# A minibinder against a DUF309 domain-containing protein

The target is a DUF309 domain-containing protein from a Deltaproteobacteria bacterium.

Target sequence: MSAPLPLQASDVAARLPQWPLPAVRYIPGRSPHPKTLPPEPTPELPAASAWWDDARFLRGLDLFDAQYYWEAHEVWESLWLELPRAEAPARLIQGLIQGAAAVVKRQQGDRTASASLTRAALARLDEAASAAAGQPGGLNLPALRAAMVSFGAGEPVWPHSRGAAP

Starting binder: MRRRRYRRIRRRLFGGSRASYRRGRRDLSFEVSLPDFVEALRELAAEPDGLTRDEALDILDDQAELMDMPEEEYEERRRAILEVYR

Backbone model:
């Protein structure tokens, strides 16, 4: 099994540039569990009045776009746990979490779990597109949805908040 | 339950198997195996601020909802919690 990929600069401006990406992406089964690594400091971030400005939502998007899929799902989960479960913001974030988890399962070689999570993610993204206005955090739902469809079909695409990254 | 403690516990129960990694084996599951899950439950229950049965069930319910956990897996994990706390 090869070493984790080196970090690469993003062509898309980070939403939270004061919060650097972790040194190592966690891919369960391929890299050290984060608990075994030195803790990384979390910068002090301003409180948000709304979920679309919440640092956890924005951090998750930055992580997702840099292919830190396990880390994205972790930070989004912390926000999801605080939101009313039946409401549109929680449903959108659940879809994002499931999409990130689908990629992690693919990286682990679990194609069945990856496919199941991809279908769940697409259902939540379709719900969000029907209910949501605007593009919170610069999230492009139609483009992400299309990337998830291509990913689910086995194409070599990596879902990104604004579509796909090669 | 405090959010930091809750997240730590969730990570121990569902965030990949530390036991498998430490033995030099890759963790093939996004979720820990059932034996590793039981081991984690017993360790968490034995801590000074020990995980209670009801807290464990609440965390399982959240995970099952979040990830659309298959019913068979959910029931298997639920039974394991009840057995540990018998």

All structures and binding outcomes here are computed predictions, and none has been measured.

## Helix 4 and the loops

The first mutant, Arg18His + Arg26Lys + Leu66Phe + Asp68Thr, has far lower predicted affinity than the parent sequence. The model cannot place it reliably on the target. In the parent, binder Leu66 rests against target Glu77, Trp80, Gln94 and Ile97, while binder Asp68 hydrogen-bonds to target Gln98 and forms a salt bridge with Arg124. Phenylalanine may crowd the first site and threonine lacks the charge for the second, but the four substitutions cannot be judged separately.

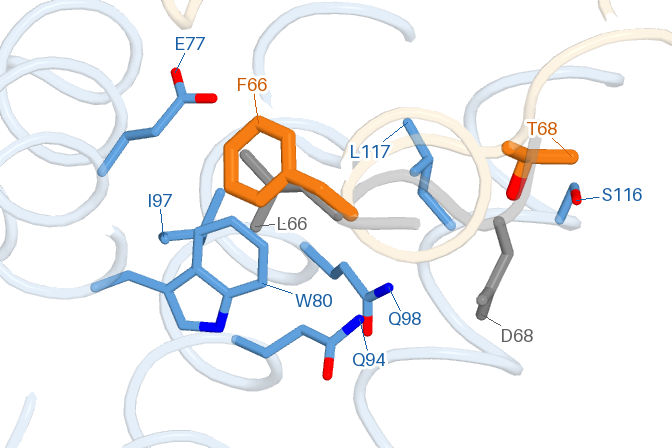
Leu66Phe and Asp68Thr, with old side chains in gray, new ones in orange and target residues, including Trp80, Ile97 and Gln98, in blue. Throughout, dashed lines are the polar contacts of just the one model drawn; some don't hold up in repeat predictions, and the text doesn't count them.

Taken on its own, Asp62Tyr appears to disfavor binding in the prediction. The binder's aspartate lies against target Leu81 and pairs with Arg85. Tyrosine reaches further, packing against target Glu77, Trp80, Leu81 and Arg85 and hydrogen-bonding to Glu77, but it cannot form the salt bridge. The charge pair is probably worth more here than the added surface.

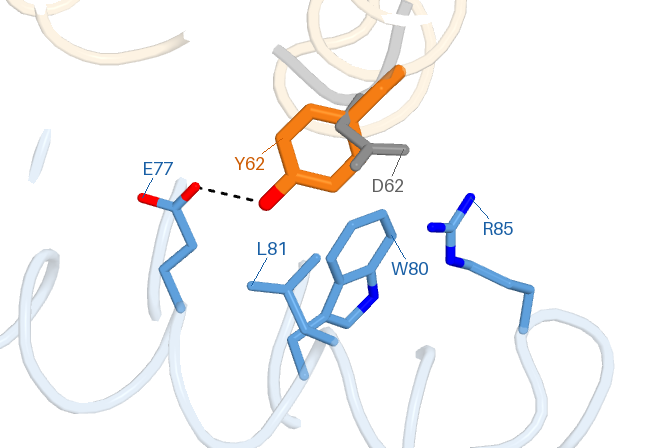
Asp62Tyr with target Glu77, Trp80, Leu81 and Arg85.

Set against the parent sequence, Arg2Pro + Arg7Ser + Leu28Ala + Val38Ile is indistinguishable in predicted binding. Binder positions 2 and 38 make no lasting contact before or after. Binder Arg7 gives up its contact with target Ser78, Leu28 its faint one with target Gln108, and Arg18 leaves target His33 and Lys35. These contacts seem dispensable, and the parent is kept.

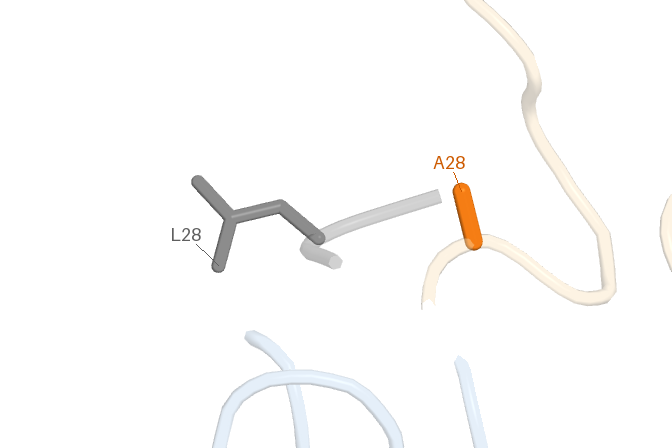
Leu28Ala, with the old binder overlaid on the new pose and no target residue near enough to draw.

Modelled binding after Arg7His + Tyr21Ile + Phe30Gln + Asp62Trp is far worse than that of the parent sequence. Binder Phe30 covers a largely nonpolar patch formed by target Trp70, His73, Ala101, Val104 and Lys105, whereas glutamine reaches only Gln108. Binder Trp62 keeps target Leu81 but loses the Arg85 salt bridge. Binder His7 adds contacts with target Glu77 and Leu81, and position 21 moves from target Ser31 and Pro32 to His33. The lost ring and charge are plausible causes, though neither is isolated here.

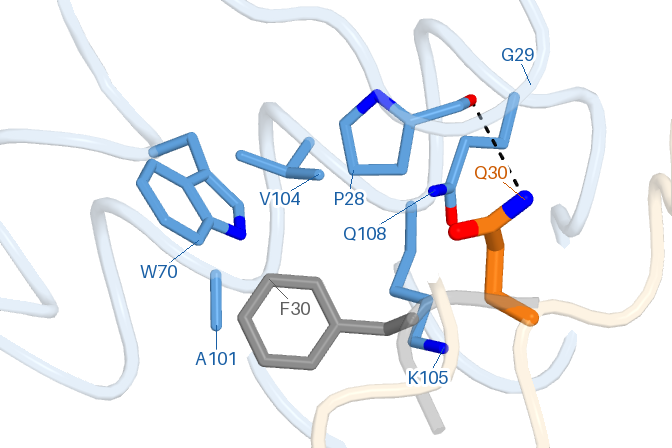
Phe30Gln with nearby target residues, including Trp70, Val104, Lys105 and Gln108.

## Helices 1 and 2 and the following loop

Arg5Ala presumably leaves the binder on par with the parent sequence in predicted binding. Neither side chain at this helix 1 position stays in touch with the target, which fits the neutral result. The parent stays unchanged.

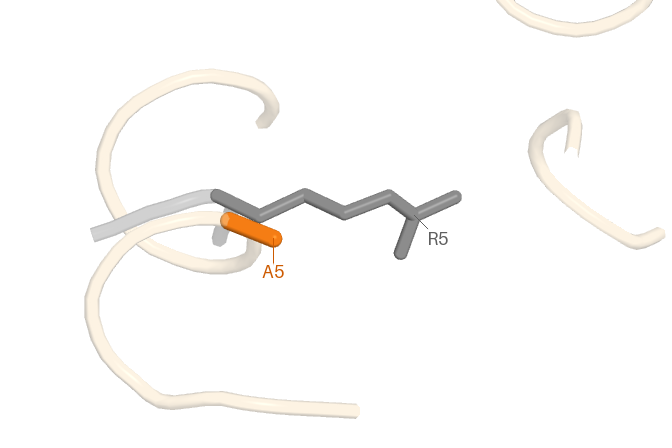
Arg5Ala, with no target residue close enough to show.

For Arg5Ala + Asp27Tyr + Glu31Pro + Pro35Asp, predicted affinity is higher than for the parent sequence. The binder adopts a different pose. Binder Asp27 only grazed the target, but Tyr27 lies against target Pro34 and Lys35 and hydrogen-bonds to the Pro34 backbone. Binder Pro31 makes a backbone hydrogen bond with target Lys105, which Glu31 merely brushed, and its ring may stiffen the loop. Binder positions 5 and 35 stay out of contact, while the unchanged Arg26 now forms a salt bridge with target Glu74.

The gain belongs to the set, although Arg5Ala was neutral alone. All four substitutions carry forward as the new parent sequence.

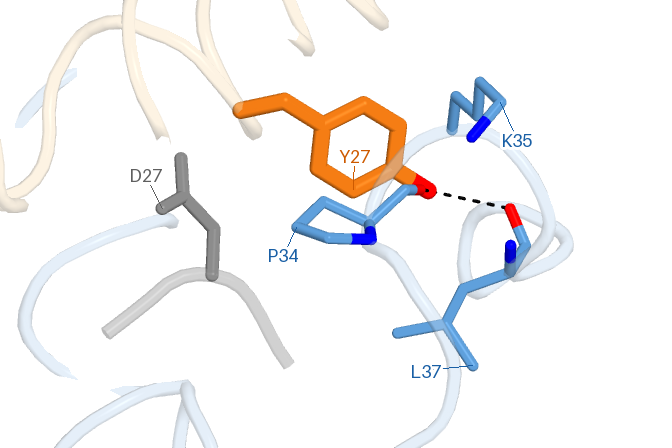
Asp27Tyr with target Pro34, Lys35 and Leu37, the old binder overlaid on the new pose.

Together, Arg26Gly + Tyr27Ala + Pro31Asp + Ala45Lys appear to disfavor modelled binding. The pose changes. Binder position 26 loses target Trp70 and Glu74, position 27 loses target Pro34 and Lys35, and Asp31 only skims target Lys105. Binder position 45 makes no contact either way. Stripping two large neighboring side chains likely weakens the hold of helix 2.

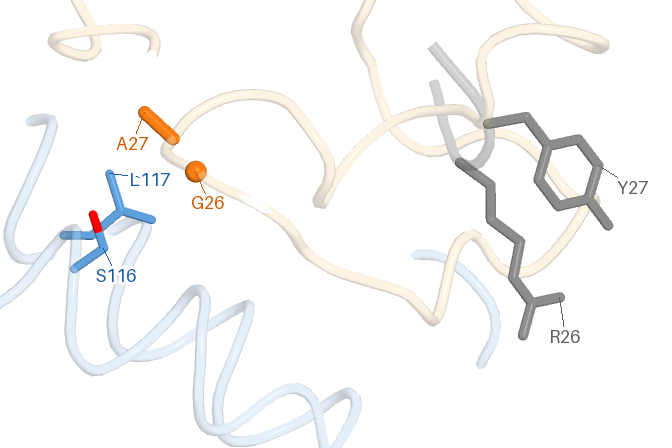
Arg26Gly and Tyr27Ala with target Ser116 and Leu117, the old binder overlaid on the new pose.

Compared with the parent sequence, Ala5Arg + Arg7Ser + Tyr21Phe + Tyr27His is predicted to be inferior. In the altered pose, binder His27 makes none of the tyrosine's contacts, and Phe21 picks up target Gly29. Binder positions 5 and 7 remain off the interface. Histidine is shorter and more polar than tyrosine and may be a poor replacement, though the other substitutions could contribute.

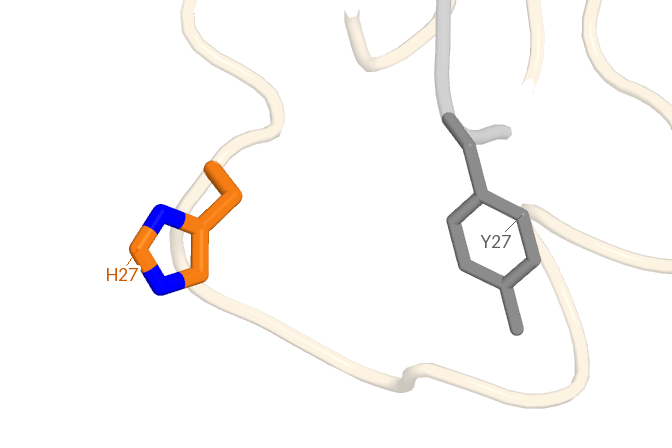
Tyr27His, with the old binder overlaid on the new pose and no target residue within drawing range.

Predicted binding after Arg26Gly is worse than that of the parent sequence. Binder Arg26 lies along target Trp70 and Glu74 and pairs with the glutamate's charge. Glycine can do neither, and in a different pose it only grazes target Tyr26, Pro28 and Gly29. This single substitution supports a role for the arginine, although glycine may also loosen the helix.

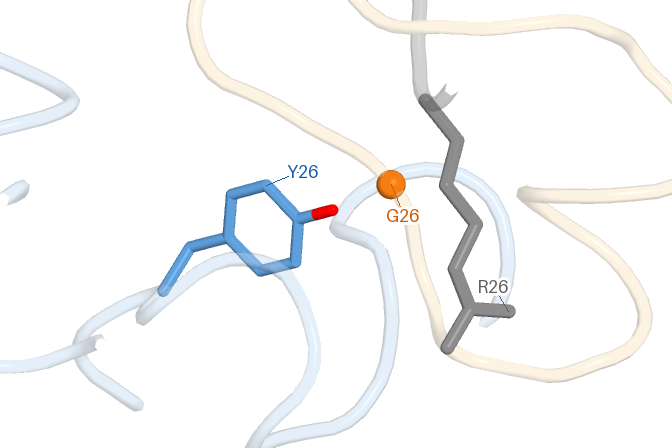
Arg26Gly with target Tyr26, the old binder overlaid on the new pose.

## The acidic residues and the loop at position 30

Arg8Tyr + Glu39Thr + Glu65Arg + Asp68Pro is expected to make the binder far inferior to the parent sequence. No dependable pose emerges. In the parent, binder Glu65 packs against target Trp80 and pairs with Arg85, so an arginine here would bring like charges together. Proline at binder position 68 cannot reproduce the aspartate's bonds to target Gln98 and Arg124. Binder Arg8 and Glu39 had little or no contact, making the other two substitutions the likelier causes.

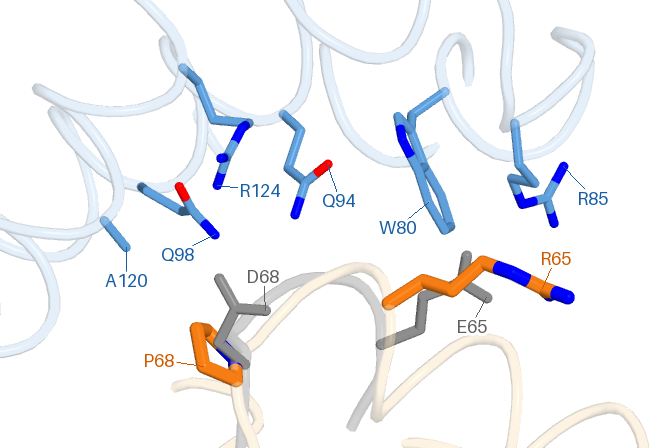
Glu65Arg and Asp68Pro with target Trp80, Arg85, Gln94, Gln98, Ala120 and Arg124.

The Phe30Trp mutant has far lower computed affinity than the parent sequence. Binder Phe30 contacts target Pro28, Trp70, His73, Ala101, Val104 and Lys105, whereas tryptophan meets only Leu117. As the pose shifts, binder Arg25 loses its salt bridge to target Glu77 and Arg26 its packing against target Glu74, while helix 1 gains contacts. The larger ring seems not to fit where phenylalanine does.

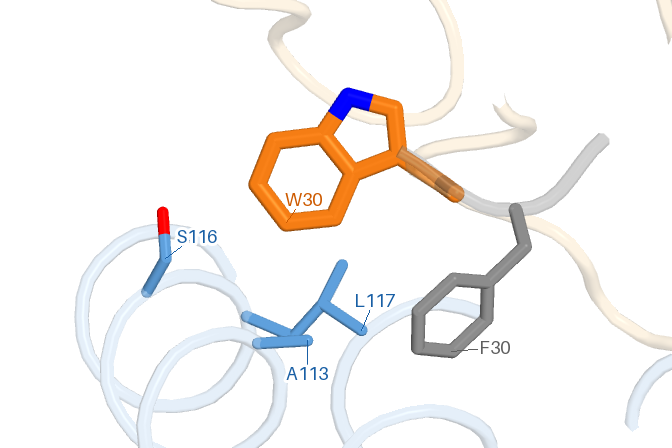
Phe30Trp with target Ala113, Ser116 and Leu117, the old binder overlaid on the new pose.

As a group, Arg8Ala + Tyr27Arg + Glu43Lys + Asp68Ala appear to disfavor predicted binding strongly. In a different pose, binder Arg27 leaves target Pro34 and Lys35 and just reaches Gln108. Binder Lys43 loses the glutamate's contact with target Lys35, Ala68 loses the bonds to target Gln98 and Arg124, and position 8 stays out of contact. Two new positive charges near target Lys35 may compound the loss of the aspartate.

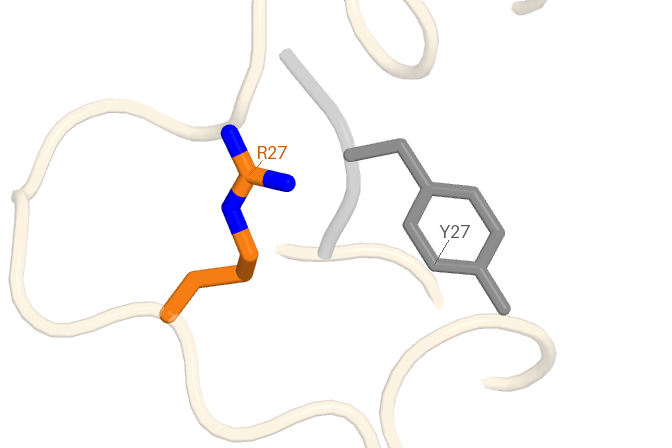
Tyr27Arg, with the old binder overlaid on the new pose and no target residue near enough to show.

Set against the parent sequence, Arg26Gly + Tyr27Ala + Pro31Asp + Asp35Glu is inferior in modelled binding. The pose changes, binder positions 26 and 27 again lose their partners, and position 35 touches nothing. This time binder Asp31 forms a salt bridge with target Lys105, which apparently cannot make up for those losses.

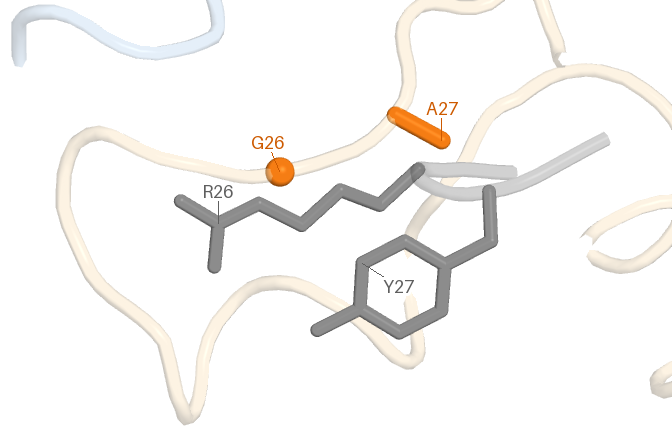
Tyr27Ala and Arg26Gly, with the old binder overlaid on the new pose and no target residue close enough to draw.

Computed binding after Arg8Leu + Ser29Asp + Asp62Asn + Glu65Asn is far worse than that of the parent sequence. Both binder salt bridges to target Arg85 disappear, although Asn62 still hydrogen-bonds to it. Binder Asn65 keeps the backbone bond to target Gln94 but leaves Trp80. Binder Asp29 loses the serine's hydrogen bond to target Glu77, which it may repel, and position 8 makes no contact. The pose shifts, and neutral amides look like weak stand-ins for the acids, though four substitutions share the result.

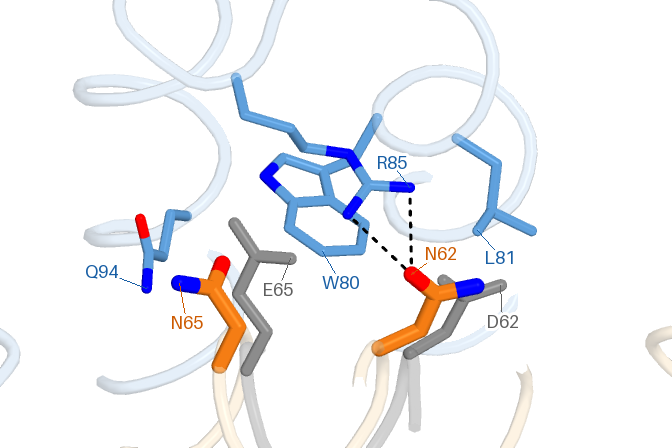
Glu65Asn and Asp62Asn with target Trp80, Leu81, Arg85 and Gln94.

## Helix 2 and the loop after helix 1

Tyr27Gly presumably makes the binder inferior to the parent sequence in predicted binding. The contacts with target Pro34 and Lys35 vanish, and in a different pose the glycine only brushes target Gln108 and Asp110. Made alone, this substitution suggests that the tyrosine helps set the pose, through its contacts, its support of the helix or both.

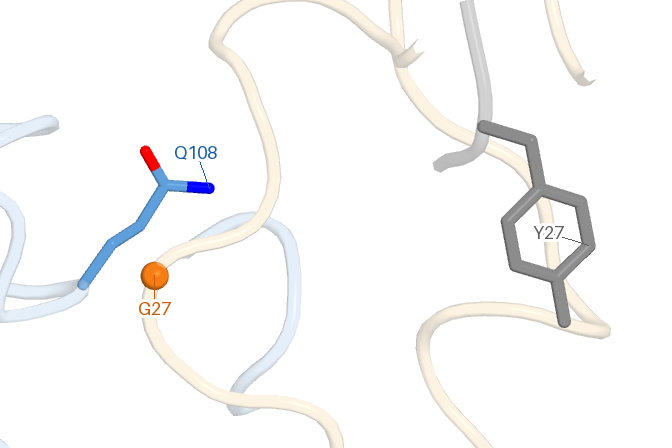
Tyr27Gly with target Gln108, the old binder overlaid on the new pose.

For Ile9Thr, predicted affinity is higher than for the parent sequence. Neither residue holds a contact with the target, so the effect is probably indirect. The pose shifts: binder Phe30 gains target Leu117 and a backbone hydrogen bond to Lys105, and binder Pro31 settles against target Trp70. Binder Arg25 and Ser29 lose their bonds to target Glu77. The contacts do not explain why threonine prompts this shift. The substitution is kept.

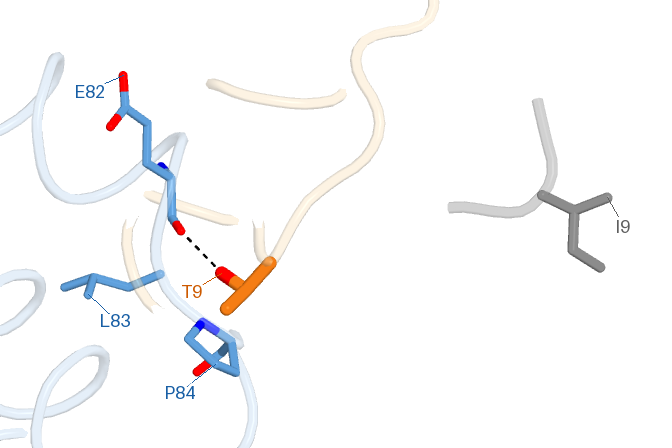
Ile9Thr with target Glu82, Leu83 and Pro84, the old binder overlaid on the new pose.

## What the target wants

The best design overall carries Arg5Ala + Ile9Thr + Asp27Tyr + Glu31Pro + Pro35Asp. It is predicted to bind far better than the starting binder, with a confidently modelled interface.

Final binder: MRRRAYRRTRRRLFGGSRASYRRGRRYLSFPVSLDDFVEALRELAAEPDGLTRDEALDILDDQAELMDMPEEEYEERRRAILEVYR

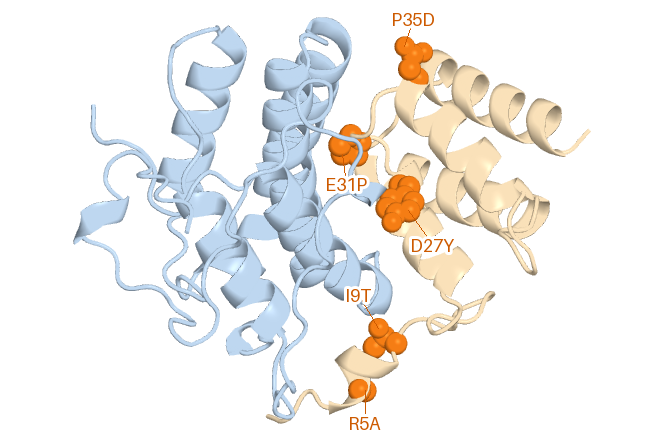
The final complex, with the target in pale blue, the binder in pale orange and side chains that differ from the start as orange spheres.

Around helix 4, the predictions favor acids flanking a nonpolar pair. Binder Asp62 and Glu65 pair with target Arg85, and binder Asp68 with target Arg124 and Gln98. Between them, binder Leu66 covers target Trp80 and Ile97, and Met67 covers target Ile97, Ala101 and Leu117. Of these positions, only 62 is tested alone.

On helix 2, they favor arginine at 26 for target Glu74 and tyrosine at 27 for target Pro34 and Lys35. Binder Glu39 and Glu43 also pair with that lysine. In the following loop, they favor phenylalanine at 30 and proline at 31. In the final pose, Phe30 lies against target Leu117, while Pro31 covers the patch of target Trp70, His73, Ala101 and Val104. Away from direct contact, threonine is preferred to isoleucine at binder position 9.

The predictions argue against neutralizing or reversing the interface acids, trimming binder positions 26 and 27, or enlarging Phe30 to tryptophan. They also caution against trading a salt bridge to target Arg85 for a bulkier side chain, even one that touches more of the target.